# A minibinder against the copper-sensing repressor RicR

The binder covers a largely hydrophobic surface on the copper-sensing transcriptional repressor RicR, formed by two helical stretches toward the target's C-terminus. Leucine, valine, isoleucine and alanine make up much of it, with a few charged and polar residues among them. The binder itself has 64 residues in three helices.

Target sequence: MTAAHGYTQQKDNYAKRLRRVEGQVRGIARMIEEDKYCIDVLTQISAVTSALRSVALNLLDEHLSHCVTRAVAEGGPGADGKLAEASAAIARLVRS

Starting binder: MSIKEKAEELAKLLLEYAKNPKSAEEVIEILRKILKLLEEGTEENMEFINYFSKYVDKVVKERQ

Here is the predicted structure of the unmutated complex.
Amino acid sequence: MTAAHGYTQQKDNYAKRLRRVEGQVRGIARMIEEDKYCIDVLTQISAVTSALRSVALNLLDEHLSHCVTRAVAEGGPGADGKLAEASAAIARLVRS
Amino acid sequence: MSIKEKAEELAKLLLEYAKNPKSAEEVIEILRKILKLLEEGTEENMEFINYFSKYVDKVVKERQ
């Protein structure tokens, strides 16, 4: 069942941001082909990493707003599973 | 309180709220605070999050 408010717009936003990151990565490849200074390439790689991290955080926030909140409201053992899933996702981002 | 103790106290609060279906908003508020700490990305925040996550995982496993 599709979430009523924001789902379609959020999907378009994520896709648009990821296409922008794709362009950034292509730009880094061109910098290497053009023998650009290594430190400048590393700076651009850091920017791409930060952009991907931002998308990941927004995706996780959306997940928490919809899946964990619903599971807690329904009660039962499903809430524990969703909390563990959310906790693991957060820890994965700490390690990335 | 140490970072570990603070993180575990917040995790305990989360898990208590999660037992009550009427407390879903409180659960999401706590998780969003964790996400803000992650976004800020300081070493202390990452340590906090690691203890928080570890405690949640431990308690959930104990309940299985």
């Amino acid at each position: 069942m599709t979430a009523a408010h924001g789902y379609t717009q959020q999907k378009d936003n994520y896709a648009k941001r990821l296409r922008r990151v794709e362009g950034q990565v292509r730009g880094i490849a061109r910098m290497i082909e053009e023998d650009k200074y290594c430190i400048d390439v590393l700076t651009q790689i850091s920017a791409v990493t930060s952009a991907l991290r931002s998308v990941a955080l927004n995706l996780l926030d959306e997940h928490l707003s919809h899946c964990v909140t619903r599971a807690v409201a329904e009660g039962g053992p499903g809430a524990d599973g969703k909390l563990a899933e959310a906790s693991a996702a957060i820890a994965r981002l700490v390690r990335s | 309180m140490s970072i570990k103790e603070k993180a575990e106290e917040l995790a305990k609060l989360l898990l208590e709220y999660a037992k009550n279906p009427k407390s879903a908003e409180e659960v999401i508020e706590i998780l969003r605070k964790i996400l803000k700490l992650l976004e800020e990305g300081t070493e202390e925040n990452m340590e906090f999050i690691n203890y928080f996550s570890k405690y949640v995982d431990k308690v959930v496993k104990e309940r299985q």

Every effect on binding described here comes from computation on modelled structures, not from experiment. Each mutant carries one substitution in the binder and is compared with the baseline, the best design so far.

## Helix 3 and the loop before helix 2

Q: What does M46K do on helix 3?

A: Predicted binding is essentially unchanged, and the starting design remains the baseline. Methionine and lysine both rest against target V94, so the hydrocarbon part of lysine can probably stand in for methionine.

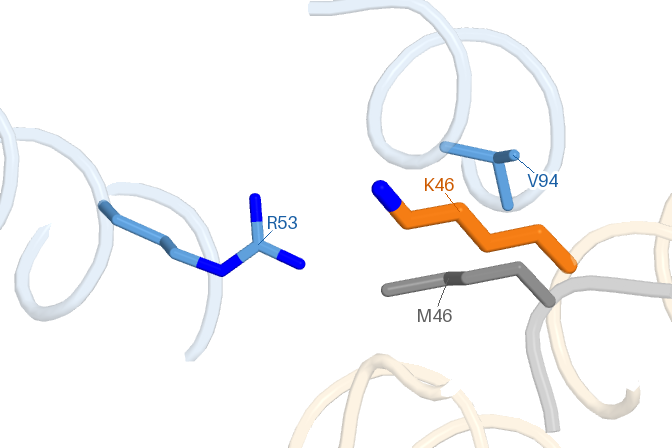
M46K beside target R53 and V94, with the old side chain gray, the new one orange and the target's residues blue. These views use one predicted model apiece and draw its polar contacts as dashes; the description keeps to bonds found in a majority of the models.

Q: How does V60I, farther along that helix, fare?

A: Predicted affinity increases, and this mutant becomes the baseline. Isoleucine keeps valine's contacts with target D80 and A84 and also reaches L83. The added hydrophobic packing appears to outweigh losses at target S87, which gives up its packing with binder V56 and some hydrogen bonding with binder S53.

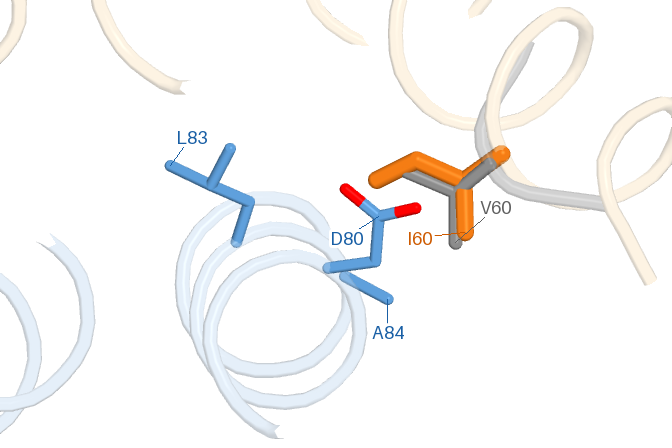
V60I with target D80, L83 and A84.

Q: What follows from P21I in the loop?

A: Predicted binding is greatly reduced. Proline lies against target A73, whereas the mutant cannot be placed reliably on the target. Proline's rigid ring may hold the loop in a shape that positions helix 2.

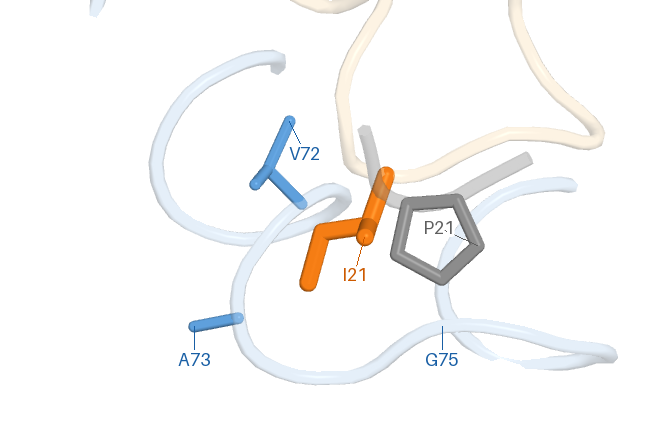
P21I near target V72, A73 and G75.

## Side chains facing the target's helices

Q: Helix 2 gains an aromatic ring in L31Y. With what result?

A: Predicted affinity is lower. Leucine touches target L64, while tyrosine also reaches V68, L83, A86 and I90 and hydrogen-bonds to the L83 backbone. However, binder I28 loses contact with target L64, and binder D57 loses its hydrogen bond to target S87. Fitting the tyrosine may cost more than its new contacts return.

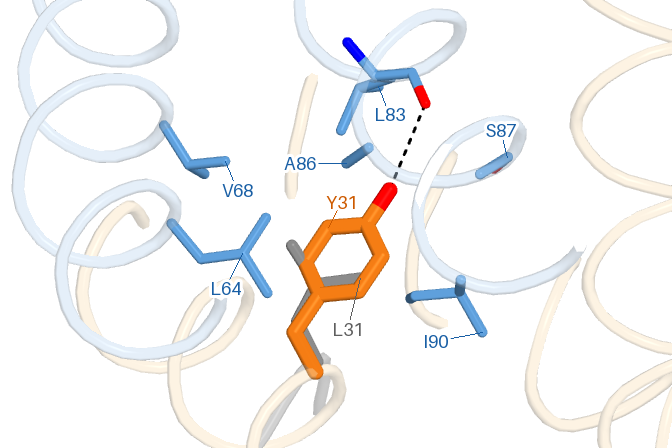
L31Y among target L64, V68, L83, A86, S87 and I90.

Q: And the same exchange near the end of helix 2, L38Y?

A: This substitution is predicted to diminish binding sharply. Leucine nestles against target L57, L93 and V94, with its backbone hydrogen-bonded to target R53. No dependable arrangement emerges for the mutant, suggesting that a large ring with a polar tip suits this hydrophobic patch poorly.

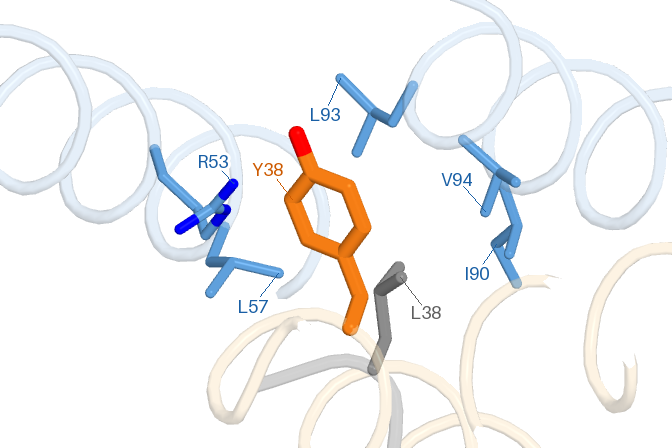
L38Y with target R53, L57, I90, L93 and V94.

Q: What happens with R63A at the end of helix 3?

A: Predicted affinity decreases steeply. Arginine forms a salt bridge with target D80. Alanine makes no lasting contact and the binder sits differently, so a polar link here probably helps set its orientation.

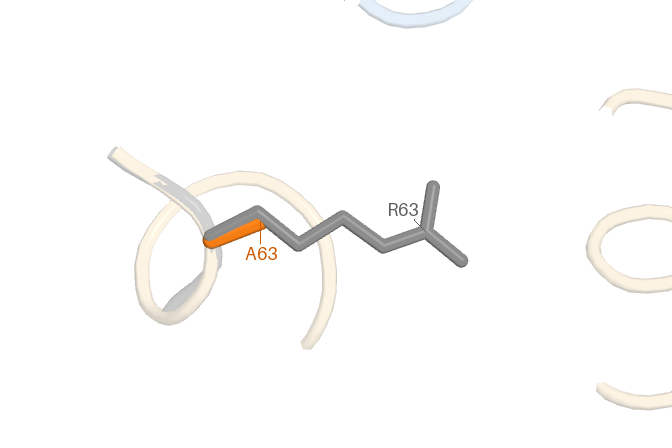
R63A, with the old binder laid onto the new pose and no target residue near enough to draw.

Q: How does helix 1 respond to L14F?

A: Predicted binding is much reduced. Leucine only grazes target L83, and with phenylalanine the binder's placement becomes uncertain. So slight a contact does not explain the loss, though the ring might disturb packing among the binder's own helices.

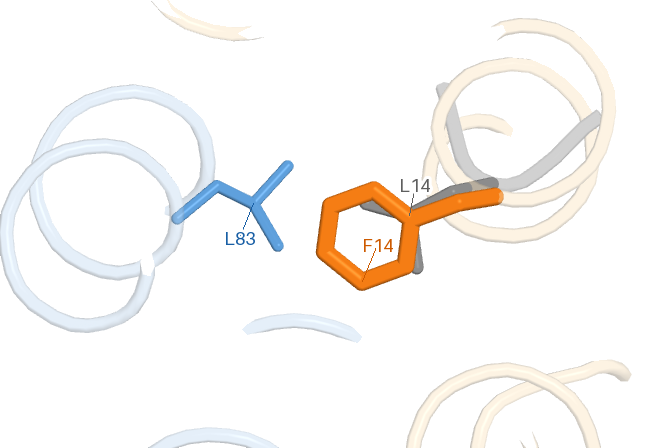
L14F beside target L83.

Q: I28L moves a side-chain branch on helix 2. What is the effect?

A: It is predicted to boost binding, and I28L joins V60I in the baseline. Both isomers contact target L64 and S65, and binder R32 loses its hydrogen bond to that serine. These contacts do not account for the gain; leucine may simply fit more easily or favor the helix more.

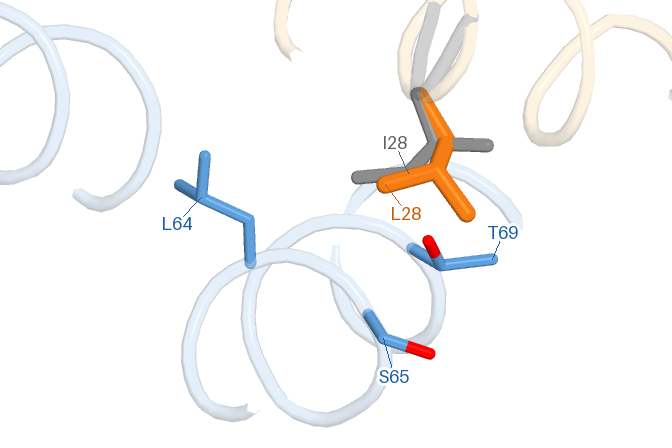
I28L with target L64, S65 and T69.

## Helix 3 along the target's last helix

Q: What does a negative charge do in V56E?

A: Predicted affinity is far lower. In the baseline, valine just brushes target S87, and the mutant has no trustworthy modelled position. Glutamate may be too shielded from water here, with no partner to offset its charge.

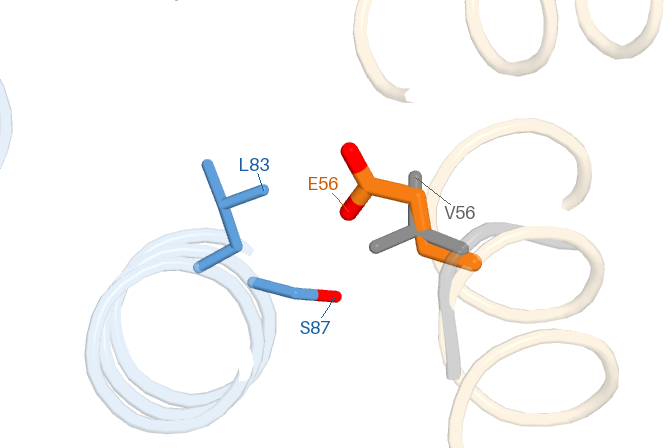
V56E laid onto the earlier design's pose, near target L83 and S87.

Q: What comes of R63Y?

A: Predicted binding is severely reduced. The salt bridge to target D80 disappears, and the binder adopts another pose in which tyrosine meets target L42, outside the original site. A large side chain alone is apparently no substitute for the link to target D80.

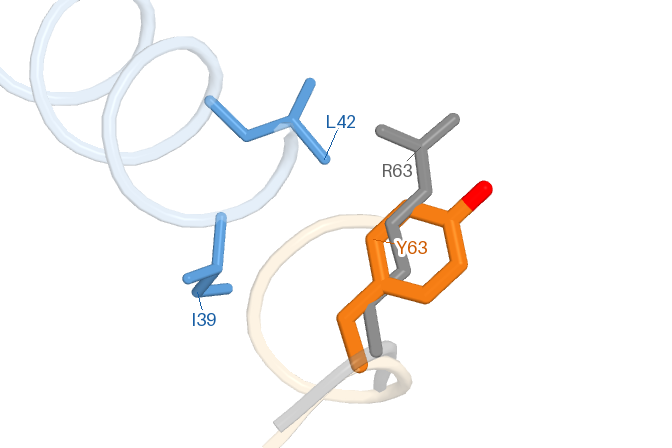
R63Y near target I39 and L42, with the old binder laid onto the new pose.

Q: S53L trades a small polar side chain for a hydrophobic one. How does it compare?

A: Predicted binding is improved, and S53L is carried forward in the baseline. The serine offers only a backbone hydrogen bond to target S87, whereas leucine lies across target S87, I90 and A91. Covering this mostly nonpolar surface likely more than repays the lost contact between binder I49 and target V94.

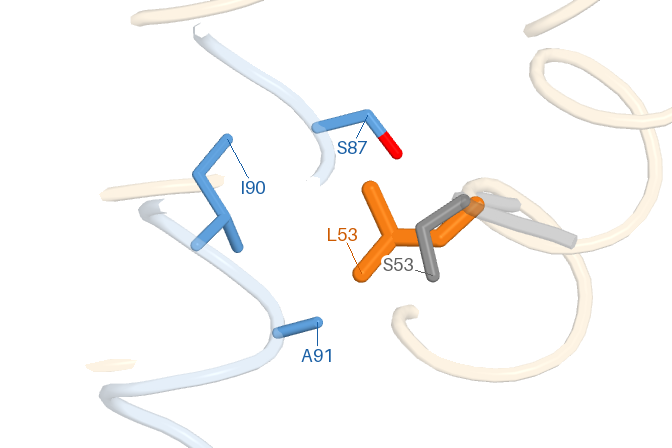
S53L with target S87, I90 and A91.

## The hydrophobic surface around target I90

Q: What does phenylalanine do in L31F?

A: Predicted affinity stays about level, so leucine is retained. The ring extends beyond target L64 to V68, L83, A86 and I90, yet the wider contact brings no clear benefit. Tyrosine's hydroxyl may therefore explain the loss with L31Y, although that mutant has a different baseline.

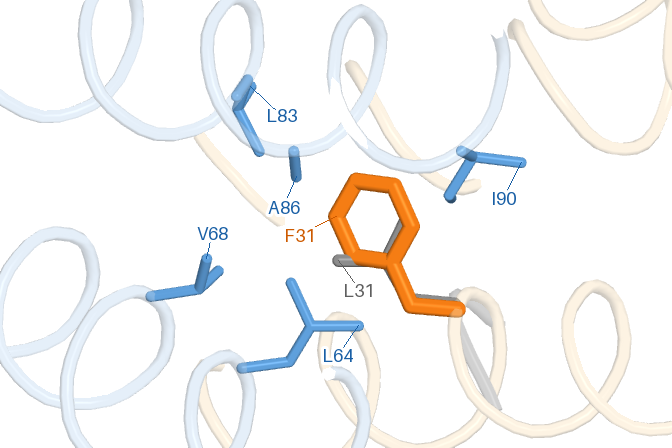
L31F among target L64, V68, L83, A86 and I90.

Q: And phenylalanine in L38F?

A: Predicted affinity decreases. The residue keeps leucine's contacts with target L57, L93 and V94, and adds packing and a backbone hydrogen bond to target R53. The contacts alone do not explain the decline, but a flat ring may match the patch less well than a branched chain.

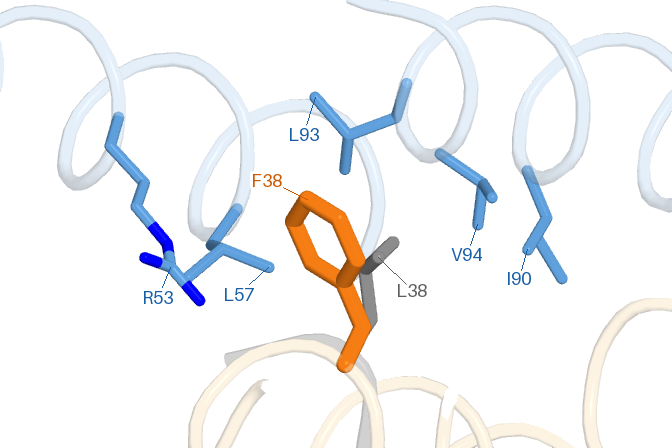
L38F with target R53, L57, I90, L93 and V94.

Q: How does L53E fare on helix 3?

A: It is predicted to diminish binding greatly. Leucine covers target S87, I90 and A91, while the glutamate mutant finds no convincing fit. Burying a charge there is probably costly, which agrees with the gain from S53L.

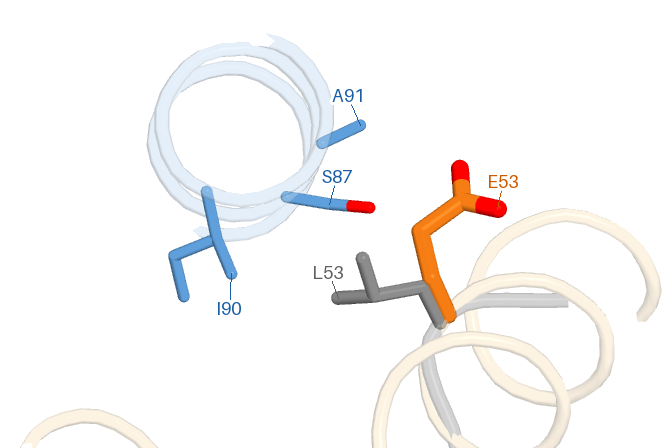
L53E laid onto the earlier design's pose, beside target S87, I90 and A91.

Q: What about an uncharged polar side chain, in L38Q?

A: Predicted affinity is much lower. Glutamine still touches target L93 and V94 and hydrogen-bonds to the L93 backbone, but leucine's contact with target L57 is gone. The new bond seems a poor return for placing an amide among hydrophobic residues.

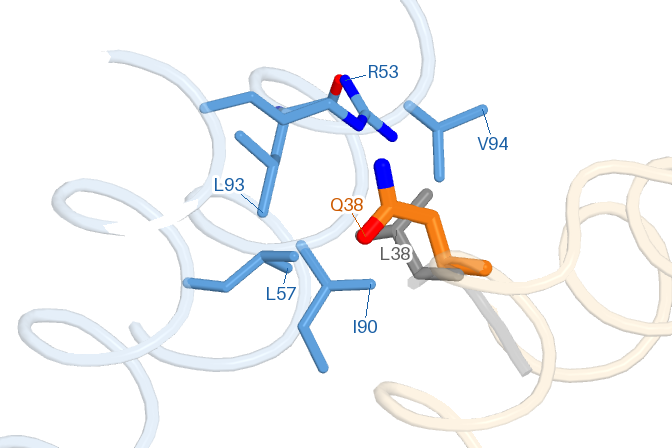
L38Q near target R53, L57, I90, L93 and V94.

## The later turns of helices 2 and 3

Q: What is the effect of V59A?

A: Predicted binding is about the same, and the substitution is not kept. Neither side chain steadily touches the target, which probably explains the tolerance. Binder R63 gains some packing against target D80, to no evident advantage.

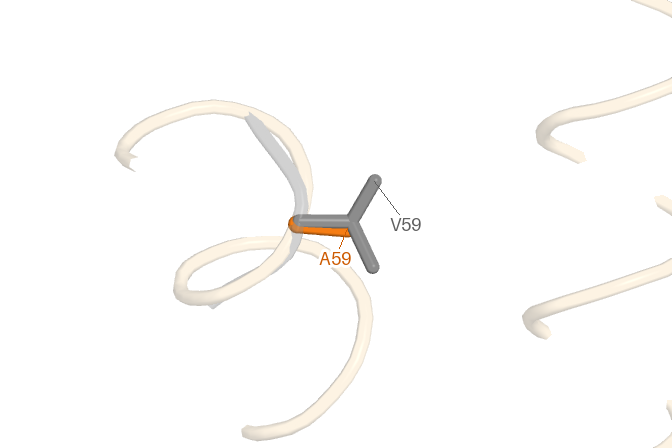
V59A, with no target residue close enough to be shown.

Q: How does histidine behave in R63H?

A: Predicted affinity is practically unchanged, and arginine stays. A hydrogen bond from histidine to target D80 replaces the salt bridge. Set beside the alanine and tyrosine mutants, this suggests that a polar link to that aspartate matters more than a full positive charge.

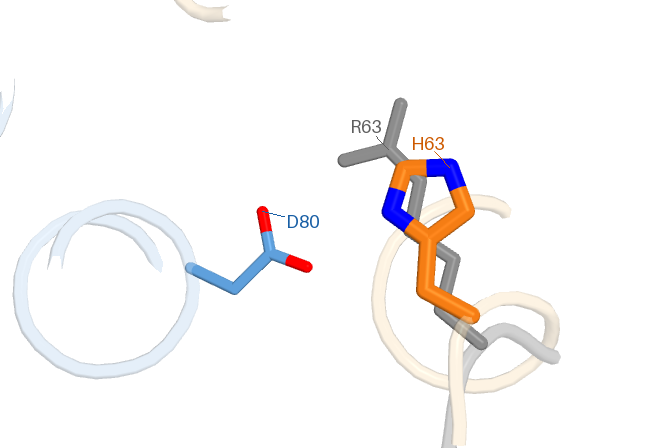
R63H with target D80.

Q: What happens when I34W puts tryptophan on helix 2?

A: Predicted affinity decreases sharply. Isoleucine leans on target I90, but the mutant yields no reliable model of the complex. The indole ring is plausibly too bulky for the space.

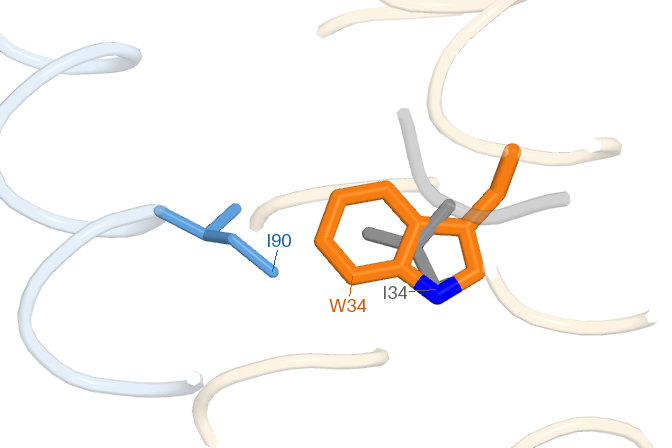
I34W beside target I90.

Q: What does a shorter side chain do in L38A?

A: Predicted binding is reduced. Alanine has a backbone hydrogen bond to target R53 but loses leucine's packing against target L57, L93 and V94. Binder I49 regains contact with target V94, apparently too little to compensate.

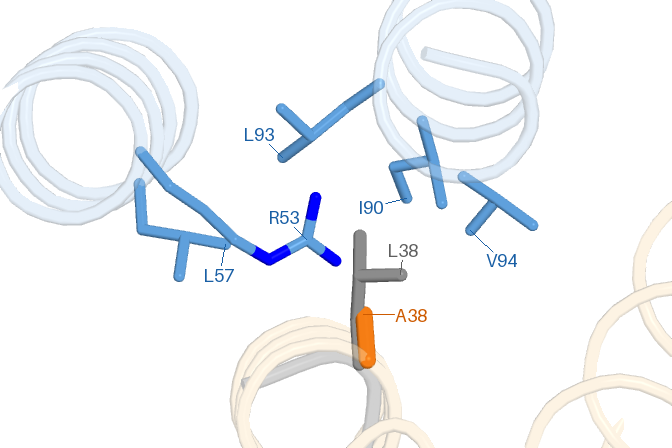
L38A with target R53, L57, I90, L93 and V94.

## The whole interface

The best design combines V60I, I28L and S53L. Its predicted affinity is far higher than that of the starting binder, and its interface is modelled with confidence.

Final binder: MSIKEKAEELAKLLLEYAKNPKSAEEVLEILRKILKLLEEGTEENMEFINYFLKYVDKVIKERQ

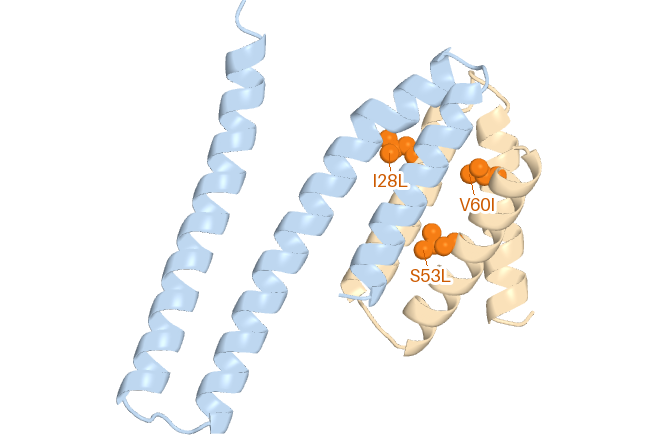
The final complex, with the target pale blue, the binder pale orange and the side chains that differ from the start as orange spheres.

The predictions favor branched aliphatic side chains across the middle of this surface. On binder helix 2, L28, L31 and L35 gather around target L64, and binder I34 meets target I90. Binder position 38 prefers leucine to every alternative tried against target L57, L93 and V94. On helix 3, leucine at position 53 covers target S87, I90 and A91, while isoleucine at position 60 reaches target L83.

Around that core, the models favor proline at binder position 21 and a partner for target D80 at binder position 63, either arginine or histidine. Binder R32 also forms a salt bridge with target D61, and binder D57 a hydrogen bond with target S87, though no mutant tests these positions directly.

The predictions argue against the aromatic residues tried at binder positions 14, 34 and 38, tyrosine at 31 or 63, glutamate at 53 or 56, glutamine at 38, and alanine at 38 or 63. Touching more of the target is not enough to raise predicted affinity, which appears to depend on how well each side chain's shape and polarity match the patch it faces.